# A minibinder against a DUF4180 domain protein

The surface to be covered is a largely helical face of a DUF4180 domain-containing protein from Intestinibacter, where nonpolar side chains and glycines lie among charged and polar groups. A 71-residue minibinder meets this face with its first and third helices.

Target: MNYCNLTISIEDETGVMDAICQCFEHKTKNLMIDDKYLSDEFFDLKTGLAGICMQKFISYGIKAAVVLNRYDRVNDRFYELILELNKRDDFKFFNTLVEAQNHFNLTH

Starting binder: QSEEEIEAAIDFLFFLIEAEVPNPDEREKKYRKLEKLIEKIKGADPDVFFRALLKFFLSLLDYLAPENKRQ

Co-folded model of the target and the binder:
């Protein structure tokens, strides 16, 4: 499955929209996200940035796969969000790049 | 685990309904559904409350998704 690797940091809603534009420029709706491109604000539920990101990606039909390398920013409530999102196929979190790649290869 | 996260989640859900649901009748229905949810689980364990808000959020995402994602 063809996918785009995110190369810009998502620090606010503008970053969210720029990520969507990057996908369209690469002619794919599959977005691979290494967690180094996600701000501390994304993992802080009080900012709303994660919710905005998820809402915008889903509204534009972006399928996102996040590779989590750092878990220290994932508090209990964010972890509950991850568990619920991982039951879906449109915005998912993986422990390894290979798992995220397999997800894109097995789904359309 | 603070009540701040729960309050922020509530504020975000009302904001999202206002910002993203253009039909006034549908917007009012979603406001009322969210208000009833909050009243129904008033006094619940904060973790139960947060999970209910998450489920409301995911339901709203499904409503906002493009038609090629609807089942």
């Amino acid at each position: 499955m063809n996918y785009c690797n995110l190369t810009i940091s998502i620090e606010d809603e503008t970053g969210v929209m720029d990520a969507i534009c990057q996908c369209f420029e690469h002619k794919t709706k599959n977005l691979m996200i290494d967690d180094k491109y996600l701000s501390d604000e994304f993992f802080d539920l009080k900012t709303g940035l994660a919710g905005i990101c998820m809402q915008k990606f889903i509204s534009y039909g972006i399928k996102a796969a996040v590779v989590l390398n750092r878990y220290d920013r994932v508090n209990d409530r964010f972890y509950e969000l991850i568990l619920e999102l991982n039951k879906r196929d449109d915005f998912k979190f993986f422990n390894t790049l290979v798992e995220a790649q397999n997800h894109f290869n097995l789904t359309h | 685990q603070s009540e701040e996260e729960i309050e922020a989640a509530i504020d975000f859900l009302f904001f999202l309904i206002e910002a993203e649901v253009p039909n006034p009748d549908e917007r009012e229905k979603k406001y009322r559904k969210l208000e009833k949810l909050i009243e129904k689980i008033k006094g619940a364990d904060p973790d139960v409350f947060f999970r209910a808000l998450l489920k409301f959020f995911l339901s709203l995402l499904d409503y906002l998704a493009p038609e090629n994602k609807r089942q």

All structures and outcomes here come from computation, and none from experiment. Each step makes swaps in the incumbent, the best binder so far, and is judged against it.

## Step 1: L16Q + L61I

Binder Leu16, in helix 1, rests against target Gln55, while Leu61, in helix 3, meets target Gln55 and Ile58. Predicted affinity is lower, and the starting design stays. Gln16 only grazes target Gln55, whereas Ile61 keeps the leucine's partners and adds target Met54. Looser packing at position 16 may be the cost, but the swaps are not separated.

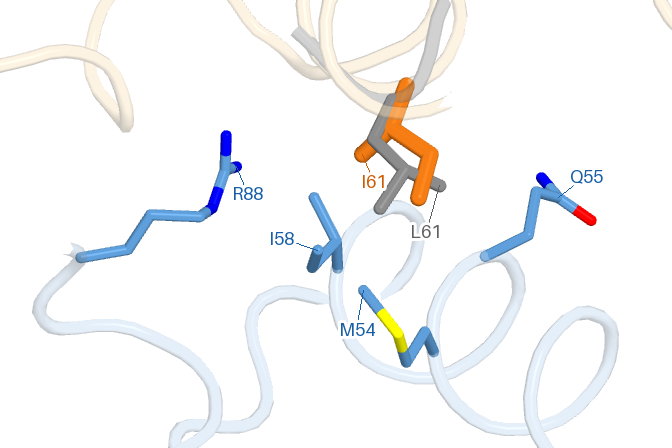
L61I near target Met54, Gln55, Ile58 and Arg88, with the old side chain gray, the new one orange and target residues blue. Only one of the repeated predictions is pictured each time, with dashes for its possible hydrogen bonds; the text counts only contacts that most of the models share.

## Step 2: F50L + P66Y

In helix 3, binder Phe50 lies against target Leu45, Arg77 and Glu80, and Pro66 touches target Ser59. The variant is a much poorer predicted binder. Leu50 reaches only Arg77, and Tyr66 finds no lasting partner. Leucine may be too small to replace a ring that covers the nonpolar stems of these charged side chains, though the swap at 66 could contribute.

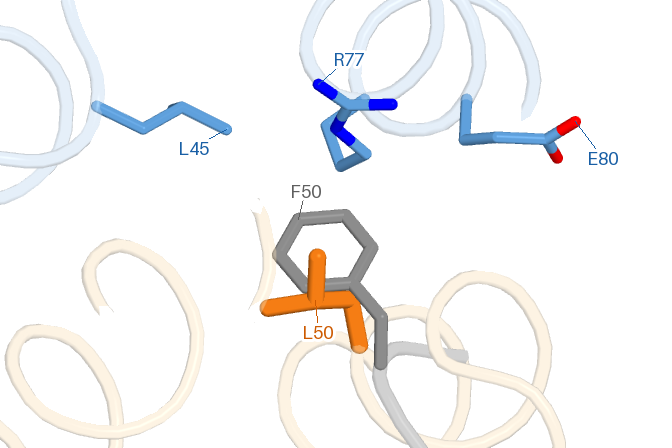
F50L beside target Leu45, Arg77 and Glu80.

## Step 3: E5R + L64Y

Binder Glu5, in helix 1, lies along target Lys46 and Arg77, forming a salt bridge with the arginine and a hydrogen bond with target Asn75. Binder Leu64 skims target Gln55 and Ser59. The pair underperforms badly in silico. No reliable binding arrangement emerges, so new contacts cannot be read. Placing arginine between positive target residues is a plausible cause.

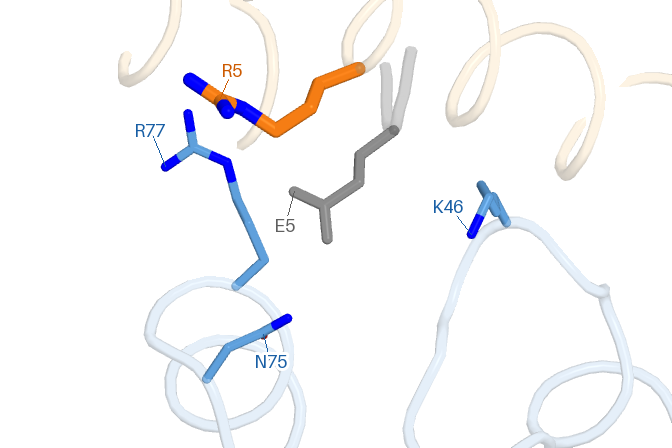
E5R with target Lys46, Asn75 and Arg77.

## Step 4: E5F + F50L

Binder Glu5 and Phe50 both contact target Arg77, from different helices. Replacing them is predicted to destabilize the complex severely, and the starting design remains the incumbent. Again the binder's placement is uncertain. Losing a complementary charge and a broad ring together may leave too little to hold this region.

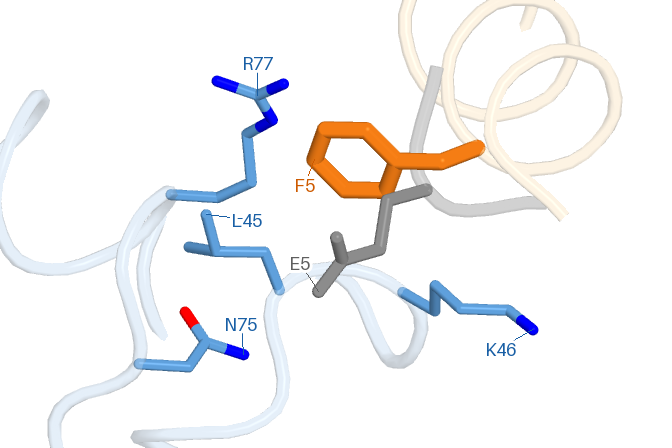
E5F among target Leu45, Lys46, Asn75 and Arg77.

## Step 5: L61I + L64I

Binder Leu61 sits on target Gln55 and Ile58, with Leu64 brushing target Gln55 and Ser59. This variant outperforms the start in silico and becomes the incumbent, carrying both swaps forward. The isoleucines keep the same partners. Binder Leu58 shifts from target Glu84 to Arg88, and binder Asp62 approaches the like-charged target Asp90. Branching nearer the backbone may adjust how helix 3 sits, but the contacts do not clearly explain the gain.

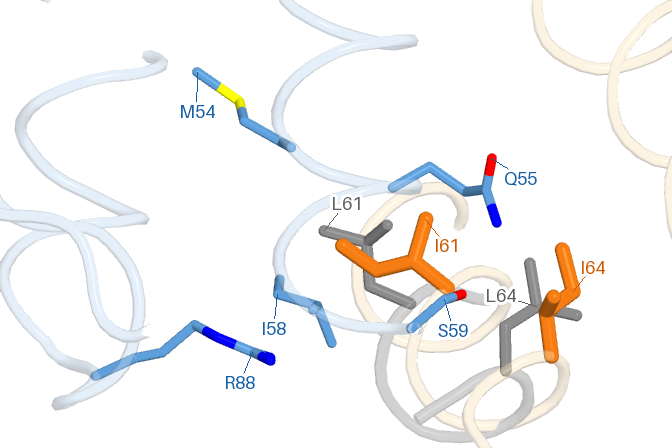
L61I and L64I near target Met54, Gln55, Ile58, Ser59 and Arg88.

## Step 6: E5Q + R51L

Binder Glu5 contacts target Lys46, Asn75 and Arg77, while Arg51, in helix 3, forms a salt bridge with target Glu80. Predicted affinity falls sharply. The binder docks differently, with Gln5 just reaching target Lys46 and Thr47, and Leu51 against target Glu80 and Leu81. Glutamine has nearly the shape of glutamate, which suggests that charge matters, although two charges are removed at once.

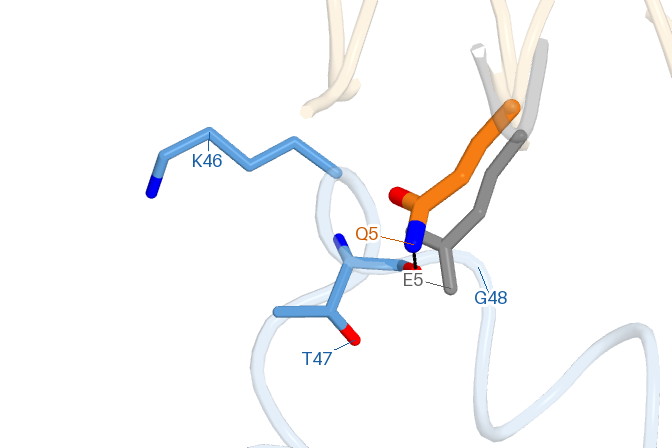
E5Q near target Lys46, Thr47 and Gly48, with the old binder overlaid on the new pose.

## Step 7: E20D + K69R

Binder Glu20, in helix 1, lies against target Gln55 and pairs with target Lys56. Lys69, late in helix 3, grazes target Ile58. The result is a far poorer predicted binder. Asp20 hydrogen-bonds to Gln55 but loses the salt bridge, and Arg69 holds no steady contact. Binder Pro66 also leaves target Ser59. Aspartate, one carbon shorter than glutamate, probably cannot reach the lysine.

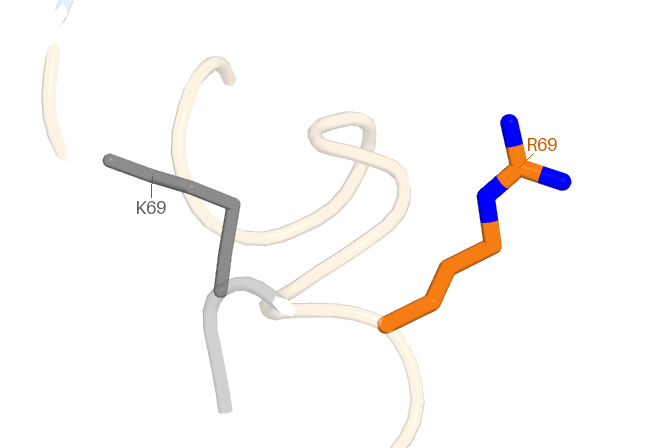
K69R, with the old binder overlaid on the new pose and no target residue near enough to draw.

## Step 8: L16G + F50W

Binder Leu16 covers target Gln55, and Phe50 spans target Leu45, Arg77 and Glu80. The swaps are predicted to destabilize the complex strongly. Trp50 keeps those partners and adds hydrogen bonds to Glu80 and the Arg77 backbone, while Gly16 hardly meets Gln55. Binder Phe12 and Glu20 lose packing against target Gly48 and Gln55, respectively. Glycine may loosen helix 1, or the larger ring may shift the binder; extra hydrogen bonds evidently guarantee nothing.

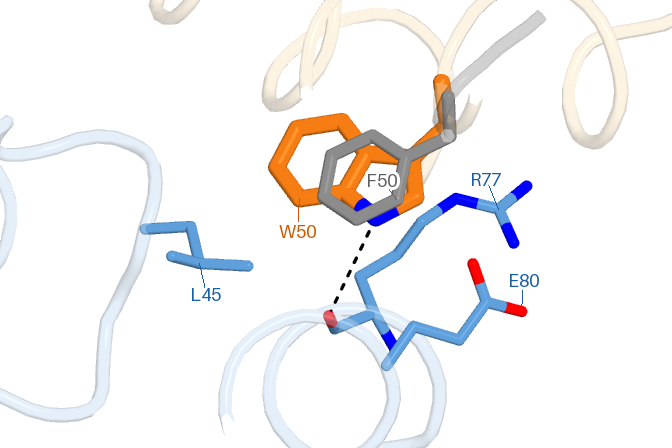
F50W against target Leu45, Arg77 and Glu80.

## Step 9: P46W + K69H

At opposite ends of helix 3, binder Pro46 lightly touches target Arg77 and Lys69 lightly touches target Ile58. The variant underperforms in silico. Trp46 gains no stable contact. His69 lies against target Ser59, Tyr60 and Gly61 and hydrogen-bonds to the Ser59 backbone, but binder Glu5 stops packing against target Lys46. Proline suits the start of a helix, so its loss may outweigh the added contacts.

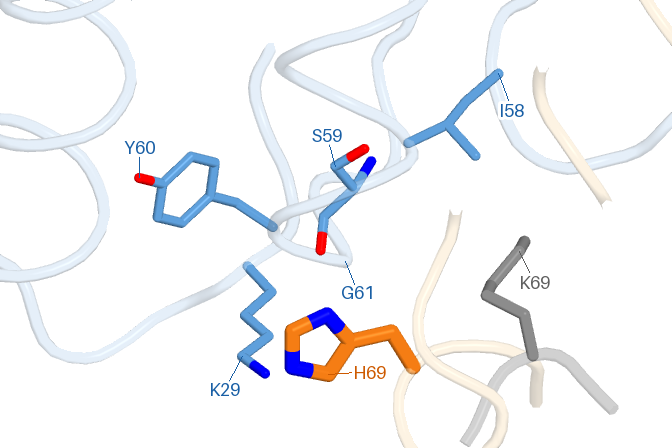
K69H near target Lys29, Ile58, Ser59, Tyr60 and Gly61, with the old binder overlaid on the new pose.

## Step 10: L16R + P66G

Binder Leu16 rests on target Gln55, and Pro66 on target Ser59. Predicted affinity is essentially unchanged, so the incumbent stands. Arg16 hydrogen-bonds to Gln55 but sits near the positive target Lys56, effects that may cancel. Gly66 makes no lasting contact. The proline thus appears dispensable, which casts more suspicion on F50L in step 2.

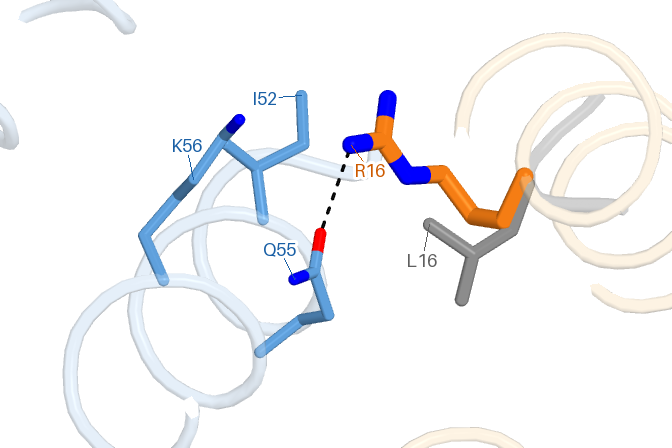
L16R beside target Ile52, Gln55 and Lys56.

## Step 11: P66E + K69R

Binder Pro66 touches target Ser59, and Lys69 sits at the edge of target Ile58. The variant is a better predicted binder and takes over as incumbent with both swaps. Neither new side chain steadily touches the target, but binder Ala65 now settles against target Ile58. Replacing proline may let the helix end form more regularly, an indirect and unproven explanation. Since K69R appears here too, E20D is the likelier source of the loss in step 7.

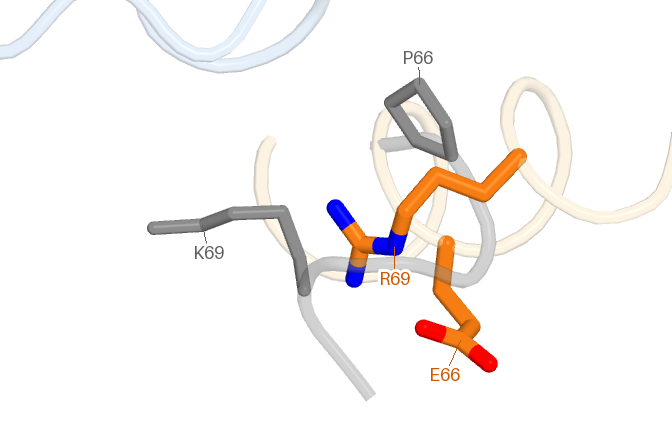
K69R and P66E, with the old binder overlaid on the new pose and no target residue within drawing range.

## Step 12: L16Q + N68F

Binder Leu16 lies on target Gln55, while Asn68, near the end of helix 3, skims target Ser59. In silico, the variant ties with the incumbent and is not adopted. Gln16 hydrogen-bonds to Gln55, and Phe68 covers target Ser59 and Tyr60. Binder Arg69 also bonds to the backbone of target Ile58. Unlike in step 1, the glutamine finds a polar partner, which may make up for the lost packing.

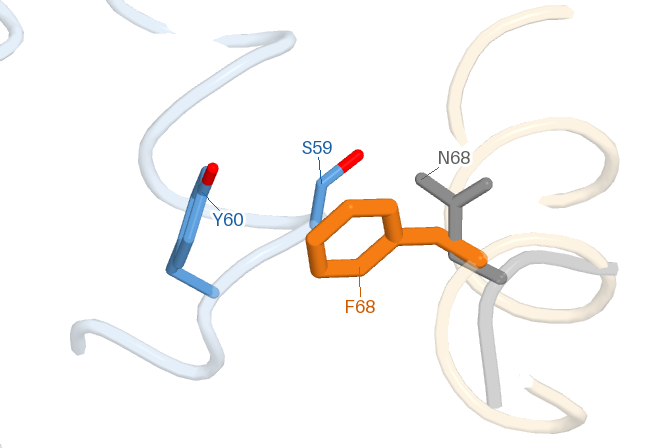
N68F next to target Ser59 and Tyr60.

## Step 13: D47N + R51M

Binder Asp47, early in helix 3, forms a salt bridge with target Arg77. Binder Arg51 has only slight contact with target Glu80 in this incumbent. The swaps leave predicted stability about level and are set aside. Asn47 hydrogen-bonds to Arg77, and Met51 leans on target Glu84. A neutral hydrogen-bond acceptor seems sufficient at 47, at least in this combination.

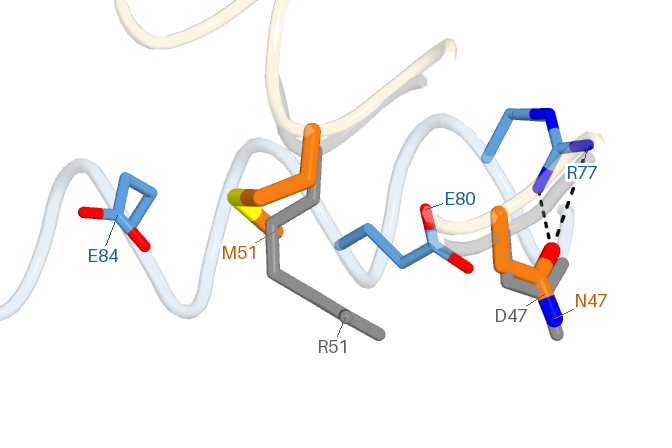
D47N and R51M with target Arg77, Glu80 and Glu84.

## Step 14: A19S + K36E

Neither binder Ala19, in helix 1, nor Lys36, in helix 2, keeps contact with the target. Predicted affinity holds steady, as does the incumbent. Ser19 and Glu36 also remain clear of the target, which probably explains why even a charge reversal passes unnoticed.

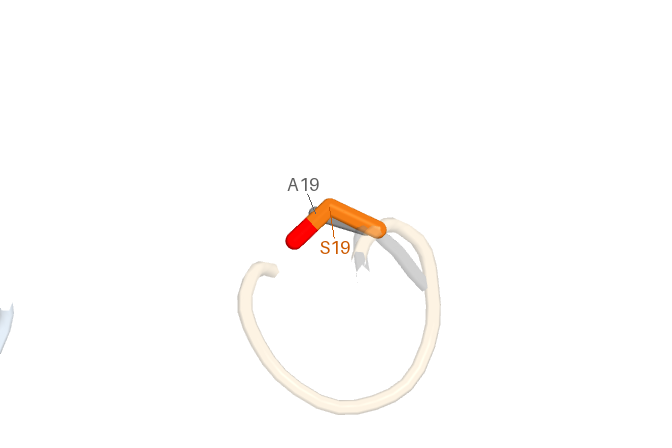
A19S, with no target residue close enough to show.

## Step 15: A19S + R51L

Binder Ala19 is off the interface, and Arg51 grazes target Glu80. The variant is neither a better nor a poorer predicted binder, and is not kept. Ser19 remains unengaged, while Leu51 rests on target Glu84. Binder Lys55 loses its salt bridge to that glutamate, but also its unfavorable closeness to target Lys87. Tolerance of R51L here points to E5Q as the main problem in step 6, although the incumbent differs.

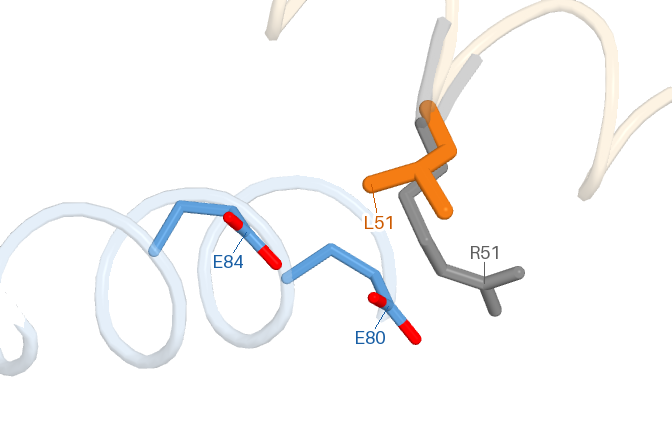
R51L near target Glu80 and Glu84.

## Step 16: E5L + A65E

Binder Glu5 engages target Lys46, Asn75 and Arg77, and Ala65 sits against target Ile58. Predicted affinity is much lower. Leu5 lies against target Leu45, Lys46 and Arg77 but cannot hydrogen-bond to Asn75. Glu65 pairs with target Arg88 while approaching the negative target Asp90. The binder also loses its Ser2 bond to target Arg77 and its Glu20 bridge to target Lys56. Either swap could hurt, but the result fits a need for glutamate at 5 that packing alone cannot meet.

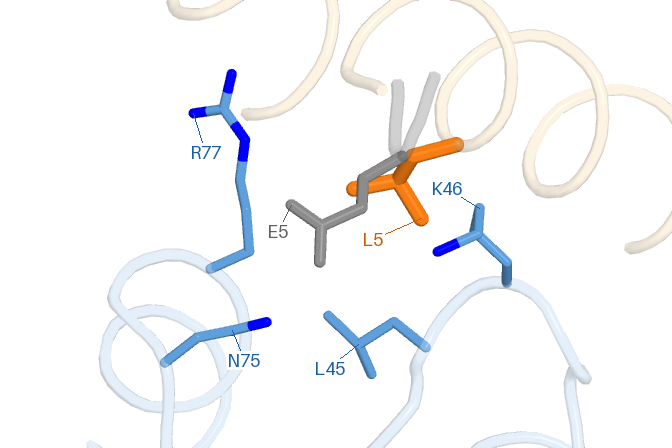
E5L among target Leu45, Lys46, Asn75 and Arg77.

## Step 17: I6V + N68F

Binder Ile6, in helix 1, brushes target Arg77, and Asn68 brushes target Ser59. The pair performs on a par with the incumbent in silico and is dropped. Val6 remains marginal, and Phe68 again covers target Ser59 and Tyr60. As in step 12, the ring brings no net gain, perhaps because this patch lies at the exposed rim.

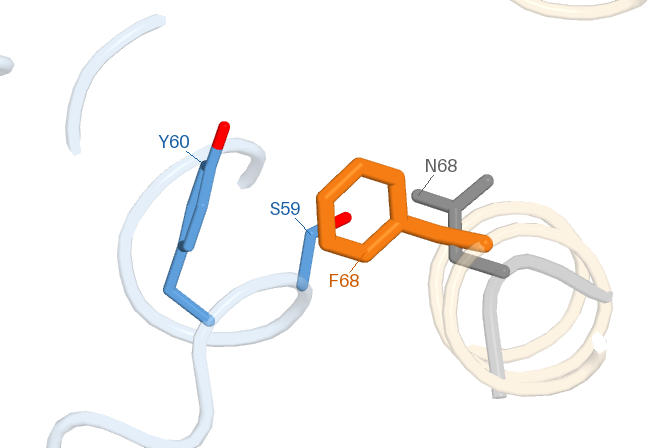
N68F alongside target Ser59 and Tyr60.

## Step 18: F12S + D47R

Binder Phe12, in helix 1, lies over target Gly48, Gly51 and Ile52, while Asp47 pairs with target Arg77. These swaps are predicted to destabilize the complex greatly, and the incumbent stays. Ser12 loses touch with the target, Arg47 pairs with target Glu80 instead, and binder Glu20 loses its bridge to target Lys56. Glycines leave room for a flat ring that serine probably cannot fill, though the charge reversal may share the blame.

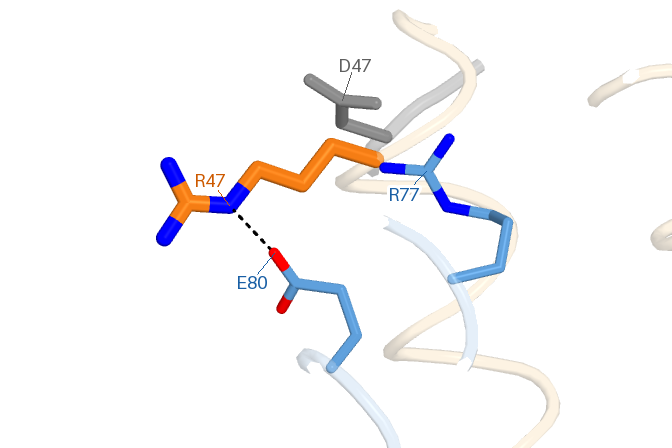
D47R with target Arg77 and Glu80.

## What this target wants from a binder

The best design is the incumbent from step 11, carrying L61I + L64I + P66E + K69R. It is a far better predicted binder than the start, with a confidently modelled interface.

Final binder: QSEEEIEAAIDFLFFLIEAEVPNPDEREKKYRKLEKLIEKIKGADPDVFFRALLKFFLSLIDYIAEENRRQ

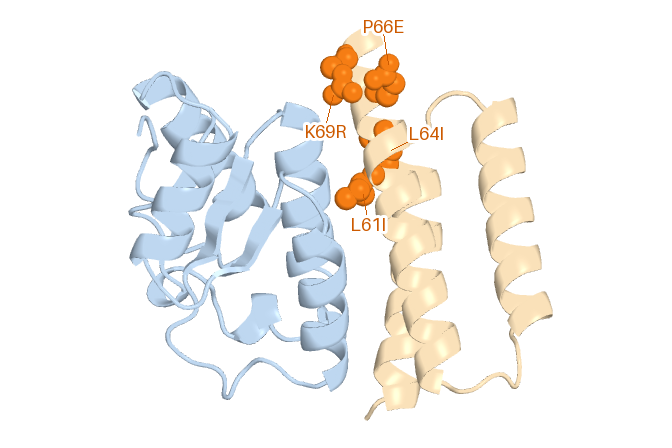
The final complex, with the target pale blue, the binder pale orange and side chains changed from the start as orange spheres.

Because swaps come in pairs, individual roles remain inferences. The predictions favor a nonpolar center, with binder Phe12 over target Gly48, Gly51 and Ile52, and binder Phe50 across target Leu45, Arg77 and Glu80. Binder Leu54, Phe57 and Leu58 extend this packing but are never varied. Isoleucines at binder positions 61 and 64, a small Ala65 against target Ile58, and Glu66 with Arg69 make up the favored end of helix 3.

Around that center, the predictions favor acids facing the target's positive residues: binder Glu5 beside target Lys46, Asn75 and Arg77, and the full reach of binder Glu20 toward target Lys56. Binder position 47 accepts aspartate or asparagine opposite target Arg77. Binder positions 16, 51 and 68 allow some variety, without a demonstrated gain.

The predictions argue against replacing binder Glu5, shortening Glu20, shrinking Phe12 or Phe50, or placing positive charge opposite target Arg77. Glycine at binder position 16 and tryptophan at 46 or 50 are also suspect, and added contacts at the rim do not by themselves raise predicted affinity.